The starting design is an antibody Fv modelled against shikimate kinase from Bacteroidota. Every structure and outcome here comes from computation, and none has been measured in an experiment.

Target sequence: MPAPKNIFLCGFMGCGKSTHGKKLASLLKYAFVDLDKYIQKRENKTVQFIFENEGEEEFRRLETFYLKEVIDPKKEQVIALGGGTVCFNNNIELIKKSGILVYIDMPATSLRDRLQRSRQKRPLLENIAAADLTAFIEGKLKERNPFYMQSHITVNGINLNHLQLQQLLLETGK

Starting design: VH: EVQLVESGGGLVQPGGSLRLSCAASGFILSLRNMSWVRQAPGKGLEWVSLINAAGYTTYADSVKGRFIISRDNSKNTLYLQMNSLRAEDTAVYYCARFNILKGFGVWGQGTTVTVSS VL: DIQLTQSPSFLSASVGDRVTITCRASQGSSYEPAWYQQKPGKAPKLLIYGGEDLESGVPSRFSGSGSGTEFKLTISSLQPEDFATYYCQQQDSSLRTTFGQGTRLEIK

This is the structural model for those sequences.
């Protein structure tokens, strides 16, 4: 049984969607797309710039537009979504009918550690003190869990076994 | 071979407690959605609870607040803690593996819980 | 919660007959239904998933159809081993699950 053609990765920022997505795509011999980087290339603007100068509503509009552009039911690809992509504009229903959605689960403390070490600017974290970061992540995860839990497959982002994920994809696909 | 084996059923008085176990083999339980489904004597199937790979849990309204689903990943075992038991909880309890696109493909043989004075 | 109502609740039929069991949902879901067979004293067995796809090892005389809120299980030519109780099942976006009340199929 071949794996499904479009595979989407979701999860909170810092969960490793791009890293795990590249490894999974290599294992499957699929193309890899990072949606945030795709948006940045097409707009010639960073996600941070869009948030700060055009606002979150405009970013979410662009996100939905480019999500629809990237989806191709005949193309074999792994698509790393943004941390909020599944939570807005009913994108989750489009994603679920277009392929297999995988949630990369990470504890809030692990996410905090990764985000504290990152040099990447993140609009949602801009004014959060380091001492408050874990509580902020916990709150956002609680807010987003109703969407992440709709995923077809959930995997642990700590020591993620890509062969096990491949097996789950084969069992879930037709 | 993929297998689920339930245990821990028995006779218990109303208001009592009982813990069911479900030992899984042939797959890693913590990577899957797992459920308890029950069937009262002569009646249909009733979904009881689910736990997903992230530890998210949900419950049927009839058991919410009284039953707790959990797992021990080191033992590859699913549990159902049943508290404040009532006569209407009398049933065969099945452990089942759930795939969101394919349904309940793997079932145990069930363990019987009888709640009676 | 989604409520599933099966019709008929009871069906008497002969070997070789074509039978259809209907499952109606109180509301739509983004997930397609599944169908199960259960014999007395045994665990349920998955027959159909995704509305119309046969589980491995299930005979081709079983088929699923329907969309929206009405789904059907059809057995094209009953065999002696098909006399059992049949359940439909569906879940919502919060992974809460509902089974139909069941359809008992007996030999005439």
């Amino acid at each position: 049984m071949p794996a499904p053609k479009n595979i989407f990765l979701c999860g909170f920022m810092g969960c490793g969607k791009s890293t795990h997505g590249k490894k999974l795509a290599s294992l499957l011999k699929y193309a890899f797309v990072d949606l945030d980087k795709y948006i940045q290339k097409r707009e010639n603007k960073t996600v941070q710039f869009i948030f700060e100068n055009e606002g979150e509503e405009e970013f979410r509009r662009l996100e939905t537009f480019y999500l629809k552009e990237v989806i191709d039911p005949k193309k074999e690809q792994v698509i790393a979504l943004g941390g909020g992509t599944v939570c807005f504009n009913n994108n989750i229903e489009l994603i679920k009918k277009s392929g297999i959605l995988v949630y990369i689960d990470m504890p809030a403390t692990s996410l905090r550690d990764r985000l504290q070490r990152s040099r990447q600017k993140r609009p949602l974290l801009e004014n959060i003190a380091a001492a408050d970061l874990t509580a902020f992540i916990e709150g956002k995860l609680k807010e987003r869990n109703p969407f992440y839990m709709q995923s077809h497959i959930t995997v642990n982002g700590i020591n993620l076994n890509h062969l096990q994920l491949q097996q789950l994809l084969l069992e879930t696909g037709k | 071979e993929v297998q689920l084996v339930e245990s821990g059923g028995g006779l218990v008085q109303p208001g009592g407690s009982l813990r069911l176990s479900c030992a899984a083999s042939g797959f890693i339980l913590s990577l899957r959605n797992m459920s308890w489904v029950r069937q009262a004597p002569g009646k249909g199937l009733e979904w009881v609870s689910l736990i997903n790979a992230a530890g998210y849990t949900t419950y049927a309204d009839s058991v919410k607040g009284r039953f707790i689903i959990s797992r021990d990943n080191s033992k590859n075992t699913l549990y159902l803690q049943m508290n404040s038991l009532r006569a209407e909880d009398t049933a065969v309890y099945y452990c089942a593996r759930f795939n969101i696109l394919k349904g309940f493909g793997v079932w145990g043989q069930g363990t019987t819980v009888t709640v009676s004075s | 919660d989604i409520q599933l109502t099966q019709s008929p609740s009871f069906l008497s039929a002969s070997v070789g007959d074509r039978v259809t069991i209907t499952c109606r949902a109180s509301q739509g879901s983004s997930y397609e239904p599944a169908w199960y067979q259960q014999k007395p004293g045994k665990a349920p067995k998955l027959l159909i998933y995704g509305g119309e796809d046969l589980e491995s090892g299930v005979p081709s005389r079983f088929s699923g159809s329907g969309s929206g809120t009405e789904f059907k299980l059809t057995i094209s030519s009953l065999q002696p081993e098909d006399f059992a109780t049949y359940y439909c099942q569906q879940q919502d976006s919060s992974l809460r699950t509902t089974f139909g009340q069941g359809t008992r199929l007996e030999i005439k």

Residues are numbered sequentially along each chain, not by an antibody scheme.

The heavy-chain CDR-H3 lies against the target's C-terminal end. Its Asn99 hydrogen-bonds to target Thr172, Ile100 and Leu101 pack against target His152, and Lys102 bonds to the target backbone. CDR-H1 meets the helix carrying target Gln164, Leu168 and Glu171, while CDR-H2 rests on target Asp105, Met149 and Thr154. The light chain reaches target Lys96 and Gln150.

Each round modifies the current lead, initially this design, and its substitutions are kept only if the variant ranks higher.

## Round 1

Heavy-chain leucine 31, which packs against target Gln164, goes to asparagine, and heavy-chain asparagine 99, bonded to target Thr172, goes to tyrosine.

The pair is predicted to be severely damaging, and no reliable pose emerges. Lost nonpolar packing or crowding near target Thr172 could be responsible, but the two cannot be separated.

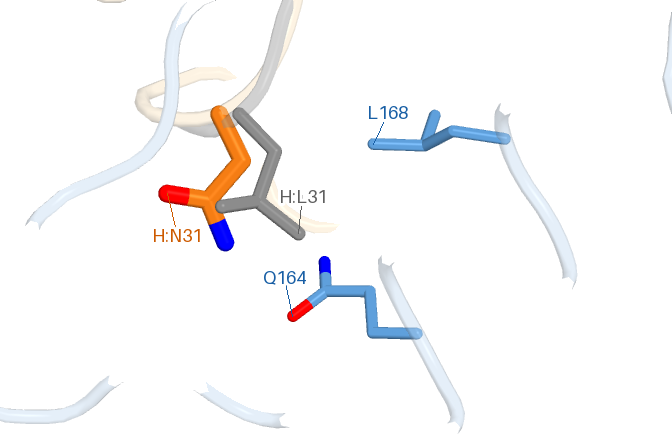
Heavy-chain leucine 31 to asparagine beside target Gln164 and Leu168, with the old side chain gray, the new one orange and target residues blue. Dashes in these pictures mark polar contacts in a single prediction; the discussion ignores those that don't recur across predictions.

## Round 2

The heavy-chain substitutions are leucine 31 to histidine and lysine 102 to arginine. Leu31 contacts target Gln164, and Lys102 bonds to the backbone of target Glu171 and Gly173.

This variant ranks higher and becomes the current lead. His31 only grazes target Thr154, Gln164 and Leu168. Arg102 keeps both backbone bonds and adds packing on target Thr172. Its broad guanidinium group may suit this exposed backbone, though neither substitution is tested alone.

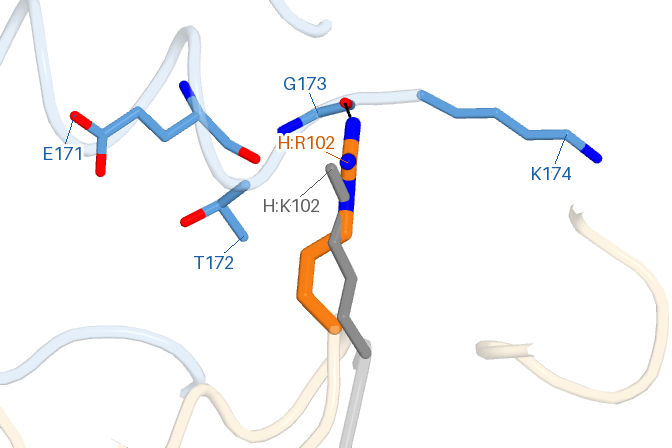
Heavy-chain lysine 102 to arginine, with target Glu171, Thr172, Gly173 and Lys174.

## Round 3

The single substitution is heavy-chain leucine 101 to isoleucine, at a CDR-H3 position that packs against target His152 and Thr172.

The variant is predicted to bind more tightly and takes over as the current lead. Ile101 retains both contacts and also reaches target Lys174. Size and hydrophobicity are unchanged, so branching closer to the backbone probably gives a better fit.

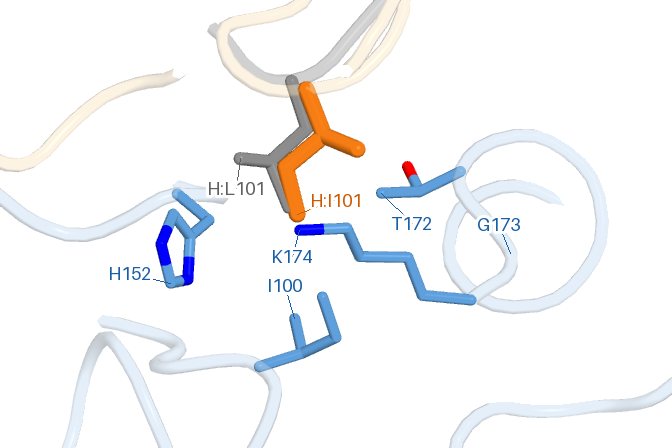
Heavy-chain leucine 101 to isoleucine among target Ile100, His152, Thr172 and Lys174.

## Round 4

Heavy-chain histidine 31, which hydrogen-bonds to target Gln164 in the current lead's model, returns to leucine. Heavy-chain arginine 32, which packs on target Leu168 and forms a salt bridge with Glu171, goes to tyrosine. The light chain takes aspartate 53 to asparagine and serine 94 to glycine. Asp53 has no consistent contact, and Ser94 just brushes target Met149.

Together these are predicted to be advantageous, and all four are carried forward. Heavy-chain Tyr32 packs against target Leu168 and Glu171 and hydrogen-bonds to the latter, while Leu31 again rests on target Gln164. Light-chain Asn53 picks up target Met1, and Gly94 makes no lasting contact. Heavy-chain Ala53 loses its contact with target Thr154. A ring with a polar tip plausibly suits this part-hydrophobic, part-acidic helix surface, but the gain belongs to the set.

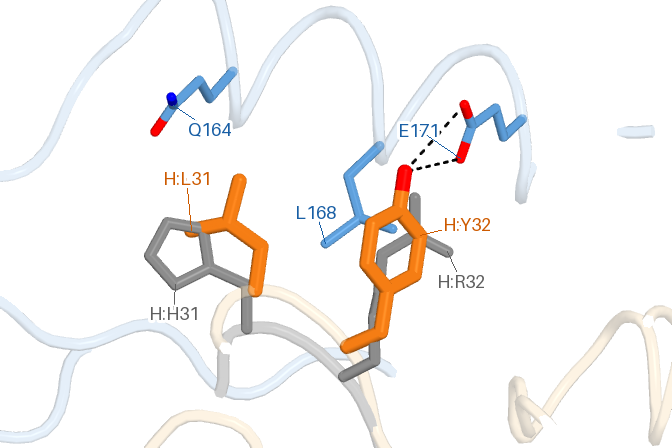
Heavy-chain arginine 32 to tyrosine and histidine 31 to leucine, with target Gln164, Leu168 and Glu171.

## Round 5

Heavy-chain tyrosine 32 to phenylalanine removes the hydroxyl from the ring that contacts target Leu168 and bonds to Glu171.

The variant ranks far lower. Phe32 stays on target Leu168 but loses both its bond and its packing with Glu171. Elsewhere, heavy-chain Tyr56 gains a bond to target Asp105 and Ile101 packs on target Lys174, without making up the loss. Target Glu171 appears to need a hydrogen-bond donor here, which both arginine and tyrosine supply.

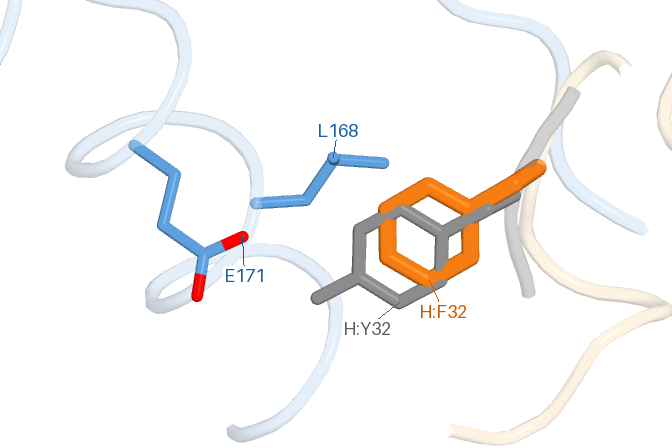
Heavy-chain tyrosine 32 to phenylalanine beside target Leu168 and Glu171.

## Round 6

Heavy-chain asparagine 99 to threonine replaces the partner of target Thr172. The light chain takes asparagine 53 to tryptophan, leucine 54 to methionine and serine 93 to asparagine. Asn53 rests on target Met1, Leu54 has no regular contact, and Ser93 skims target Gln150.

Much weaker binding is predicted. Heavy-chain Thr99 and light-chain Trp53 and Met54 make no stable contacts, and heavy-chain Arg102 stops packing on target Thr172. Light-chain Asn93 does bond to target Lys96 and pack on Gln150, and heavy-chain Ala53 regains target Thr154. The loosened hold on target Thr172 is one possible cause among several.

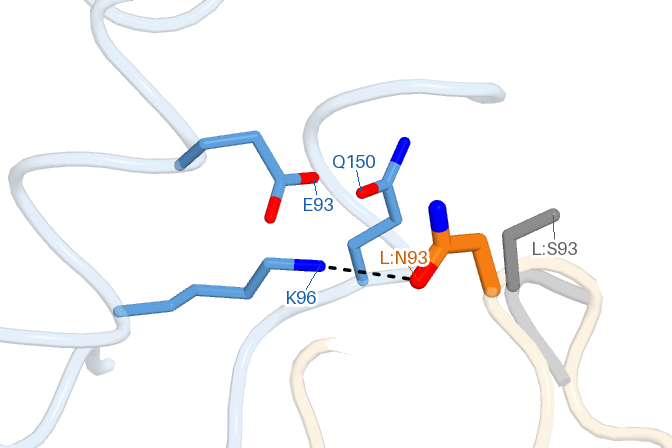
Light-chain serine 93 to asparagine, with target Glu93, Lys96 and Gln150.

## Round 7

Two light-chain substitutions are made, serine 30 to asparagine and serine 93 to asparagine. Ser30 hydrogen-bonds to target Lys96, and Ser93 lightly touches target Gln150.

The pair ranks lower than the current lead. Asn30 trades target Lys96 for a bond and packing with target Glu93, while Asn93 remains marginal at target Gln150. The small serine's bond to the lysine may be the more useful one, although its effect is not isolated.

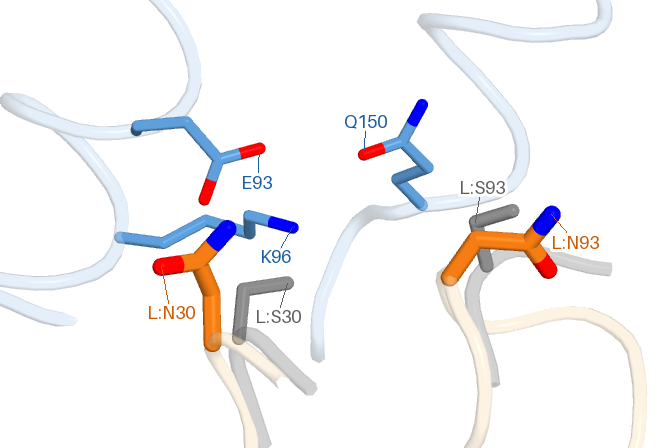
Light-chain serine 30 to asparagine and serine 93 to asparagine, near target Glu93, Lys96 and Gln150.

## Round 8

Heavy-chain asparagine 99, the hydrogen-bond partner of target Thr172, goes to arginine on its own.

This is predicted to be damaging. Arg99 bonds to the backbone of target Leu168 and forms a salt bridge with Glu171, but the Thr172 bond is gone. Heavy-chain Leu31 also loses target Gln164, while Ala53 regains target Thr154. The long side chain seems to shift the heavy chain's seating, at a cost the new salt bridge does not repay.

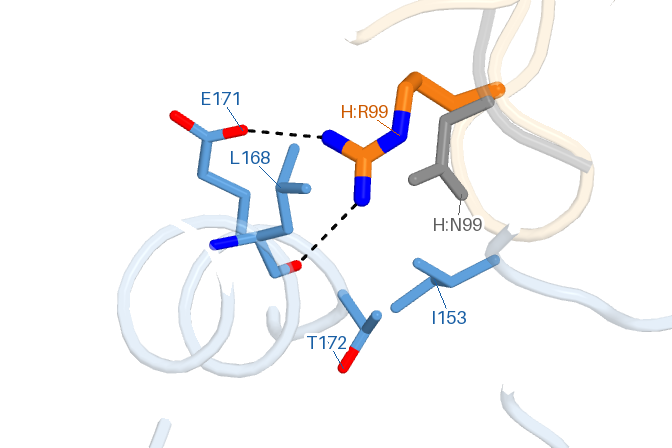
Heavy-chain asparagine 99 to arginine, with target Ile153, Leu168, Glu171 and Thr172.

## Round 9

The heavy chain takes tyrosine 56 to leucine and asparagine 99 to tyrosine, at residues contacting target Met149 and Thr172 respectively. The light chain takes serine 30 to asparagine and tyrosine 49 to tryptophan. Ser30 bonds to target Lys96, and Tyr49, a framework residue, packs on target Lys174 and bonds to its backbone.

The variant ranks far lower and cannot be placed with confidence. It shares heavy-chain Tyr99 with round 1, which casts suspicion on that ring, but four contacting residues change at once.

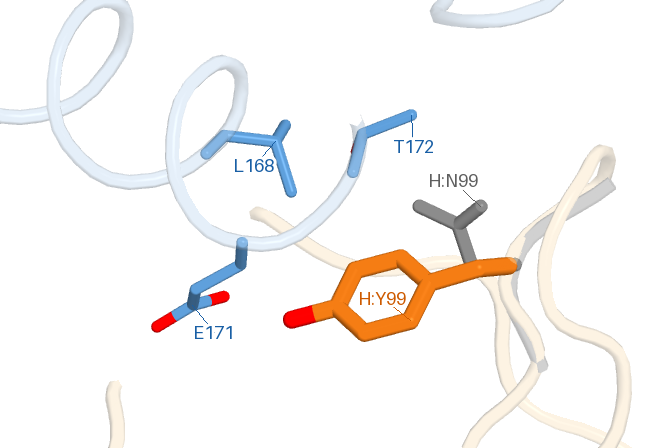
Heavy-chain asparagine 99 to tyrosine, overlaid on the earlier design's pose, with target Leu168, Glu171 and Thr172.

## Round 10

Light-chain tyrosine 31 goes to tryptophan. In the current lead, this CDR-L1 tyrosine packs against target Lys96 and hydrogen-bonds to both that lysine and the backbone of target Gln150.

The variant is predicted to bind far more weakly. Trp31 packs against target Lys96, Gln150 and His152 but makes neither bond. Tyrosine's hydroxyl can both donate and accept hydrogen bonds, and a larger ring apparently cannot replace that bridging role.

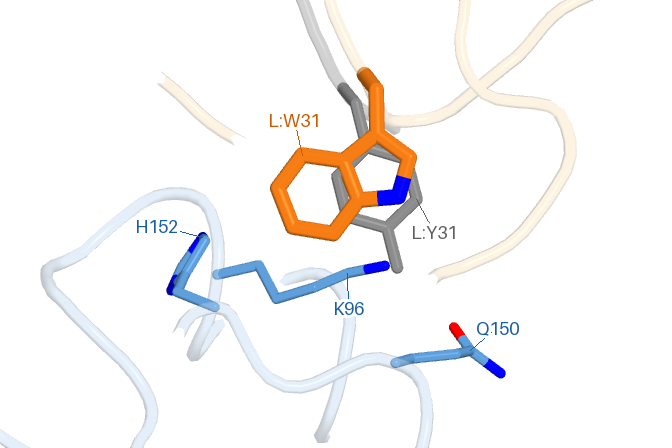
Light-chain tyrosine 31 to tryptophan among target Lys96, Gln150 and His152.

## Round 11

Heavy-chain leucine 31, on target Gln164, goes to phenylalanine. Heavy-chain isoleucine 101, nestled against target Ile100, His152 and Thr172, goes to aspartate.

The combination is predicted to be highly damaging and yields no dependable pose. Putting a charge into the largely nonpolar contact at position 101 is a likely cost, though the bulkier Phe31 may contribute.

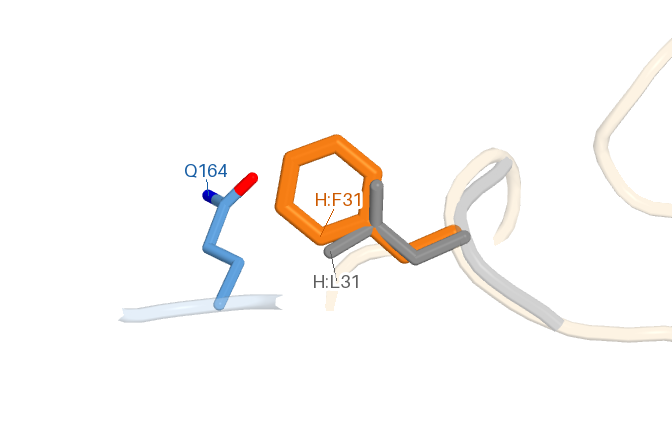
Heavy-chain leucine 31 to phenylalanine, overlaid on the earlier design's pose, beside target Gln164.

## Round 12

The heavy-chain substitutions are isoleucine 28 to histidine and tyrosine 56 to tryptophan. Ile28 grazes target Gln164, and Tyr56 packs on target Met149.

They are predicted to be tolerated, ranking about level with the current lead, which stays in place. His28 is as peripheral as the isoleucine. Trp56 keeps target Met149 and spreads onto Tyr103, Asn145 and Tyr148. There seems to be room for a larger ring, but the contacts do not explain why it brings no net gain.

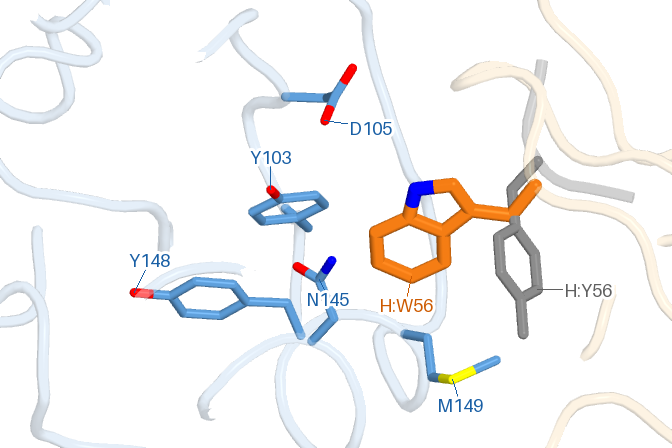
Heavy-chain tyrosine 56 to tryptophan, with target Tyr103, Asp105, Asn145, Tyr148 and Met149.

## Round 13

Heavy-chain arginine 102 goes to tryptophan. The arginine bonds to the backbone of target Glu171 and lies against Thr172 and Lys174.

This one substitution ranks far lower and leaves the pose uncertain. Lysine and arginine both offer a flexible, positively charged donor to the backbone carbonyls at the helix end, and a rigid, neutral indole probably cannot do the same.

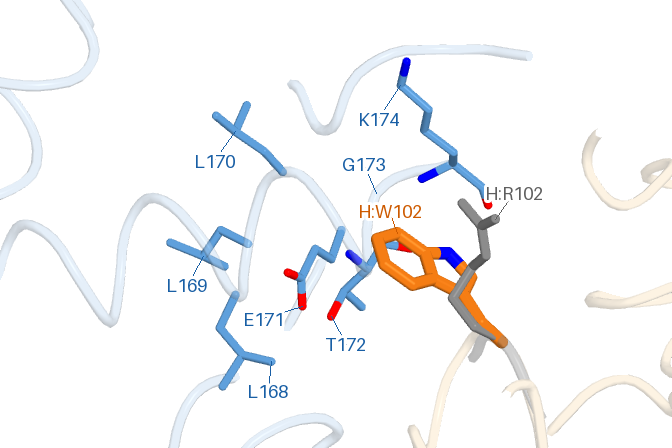
Heavy-chain arginine 102 to tryptophan, overlaid on the earlier design's pose, along target Leu168 to Lys174.

## Round 14

Heavy-chain arginine 102, which contacts target Glu171, Thr172 and Lys174, returns to lysine. The light chain takes serine 30 to arginine, tyrosine 49 to glutamate and asparagine 53 to valine, at residues touching target Lys96, Lys174 and Met1 respectively.

Binding is predicted to be much weaker, with no trustworthy pose. Heavy-chain Lys102 is compatible with the starting interface, so the light-chain changes look more suspect. Arg30 may repel target Lys96, and Glu49 removes the ring that lies against target Lys174.

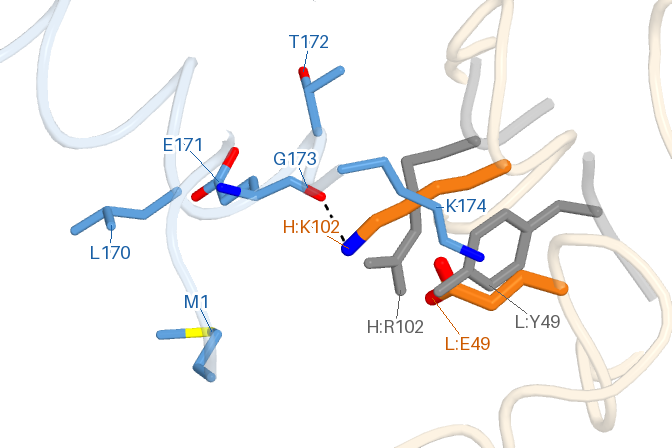
Heavy-chain arginine 102 to lysine and light-chain tyrosine 49 to glutamate, with target Met1 and Leu170 to Lys174.

## Round 15

Heavy-chain isoleucine 101, which packs on target Ile100, His152 and Thr172, goes to tyrosine. Light-chain arginine 96, with no persistent target contact, goes to tryptophan.

The pair is predicted to be strongly damaging, and the complex has no well-defined arrangement. Tyr101 may be too large for a site that takes leucine or isoleucine, or Trp96 may disturb the antibody's own loops.

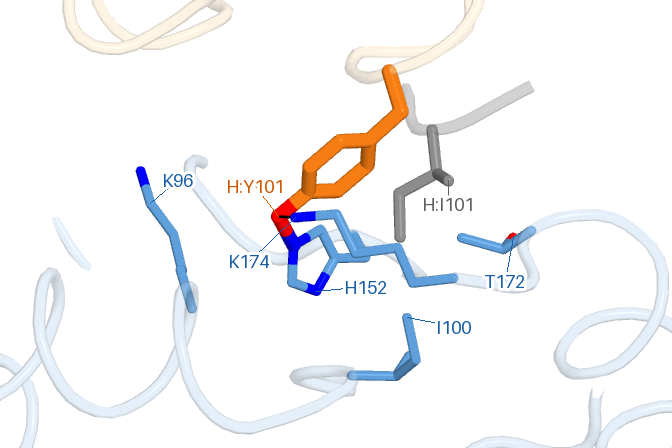
Heavy-chain isoleucine 101 to tyrosine, with target Lys96, Ile100, His152, Thr172 and Lys174.

## Round 16

The heavy chain takes isoleucine 28 to tyrosine, tyrosine 32 to tryptophan and asparagine 99 to aspartate. Ile28 brushes target Gln164, Tyr32 holds target Leu168 and Glu171, and Asn99 bonds to target Thr172. Light-chain serine 30, bonded to target Lys96, goes to lysine.

The variant ranks far lower, without a credible pose. Heavy-chain Asp99 and light-chain Lys30 would sit near like charges on target Glu171 and Lys96, and heavy-chain Trp32 lacks the tyrosine hydroxyl. Any of these could contribute.

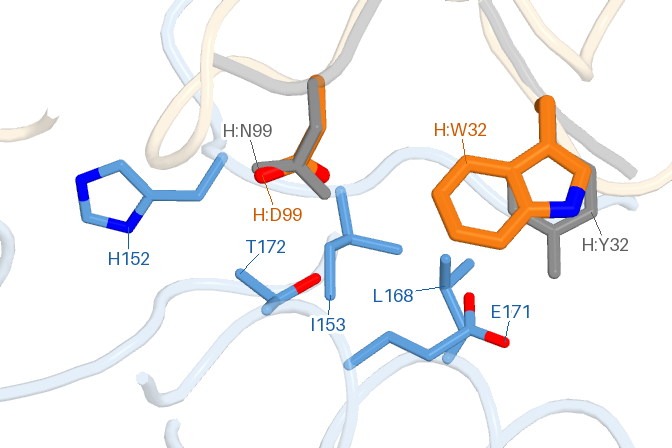
Heavy-chain tyrosine 32 to tryptophan and asparagine 99 to aspartate, overlaid on the earlier design's pose, with target His152, Leu168, Glu171 and Thr172.

## Final design

The best design overall comes from round 4. It ranks far higher than the start, and its interface is predicted with confidence. It differs from the start at heavy-chain Tyr32, Ile101 and Arg102 and light-chain Asn53 and Gly94.

Final sequence: VH: EVQLVESGGGLVQPGGSLRLSCAASGFILSLYNMSWVRQAPGKGLEWVSLINAAGYTTYADSVKGRFIISRDNSKNTLYLQMNSLRAEDTAVYYCARFNIIRGFGVWGQGTTVTVSS VL: DIQLTQSPSFLSASVGDRVTITCRASQGSSYEPAWYQQKPGKAPKLLIYGGENLESGVPSRFSGSGSGTEFKLTISSLQPEDFATYYCQQQDSGLRTTFGQGTRLEIK

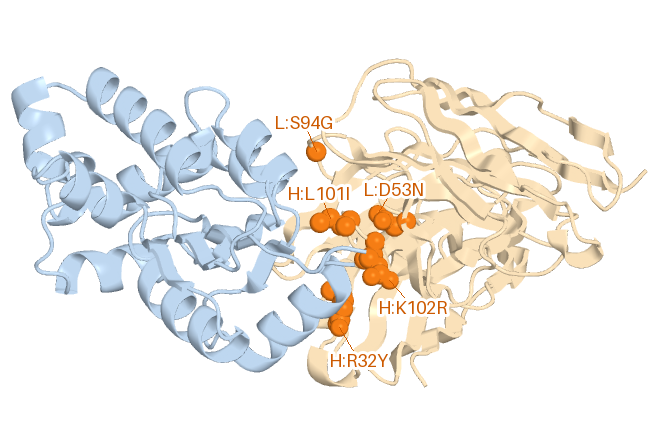
The final complex, with the target pale blue, the binder pale orange and side chains that differ from the start as orange spheres.

## What the target wants

The predictions favor a close hold on the target's C-terminal end and His152. In the heavy chain, that means tyrosine at 32 to cover target Leu168 and bond to Glu171, and a compact asparagine at 99 for target Thr172. Position 101 suits a branched aliphatic side chain, with isoleucine ahead of leucine, and 102 a long, positively charged donor such as arginine. In the light chain, the predictions favor Tyr31 bridging target Lys96 and Gln150 and, less certainly, Ser30 on target Lys96 and Tyr49 on target Lys174. Heavy-chain positions 28 and 56 appear to allow some variation.

The models argue against removing the hydroxyl at heavy-chain 32 or light-chain 31, lengthening heavy-chain 99, or putting tryptophan at heavy-chain 102. Charge or bulk at heavy-chain 101 and like charges near target Lys96 or Glu171 also look risky, though these appear only in combinations. Extra packing or a new salt bridge is not predicted to help when it displaces one of the central hydrogen bonds.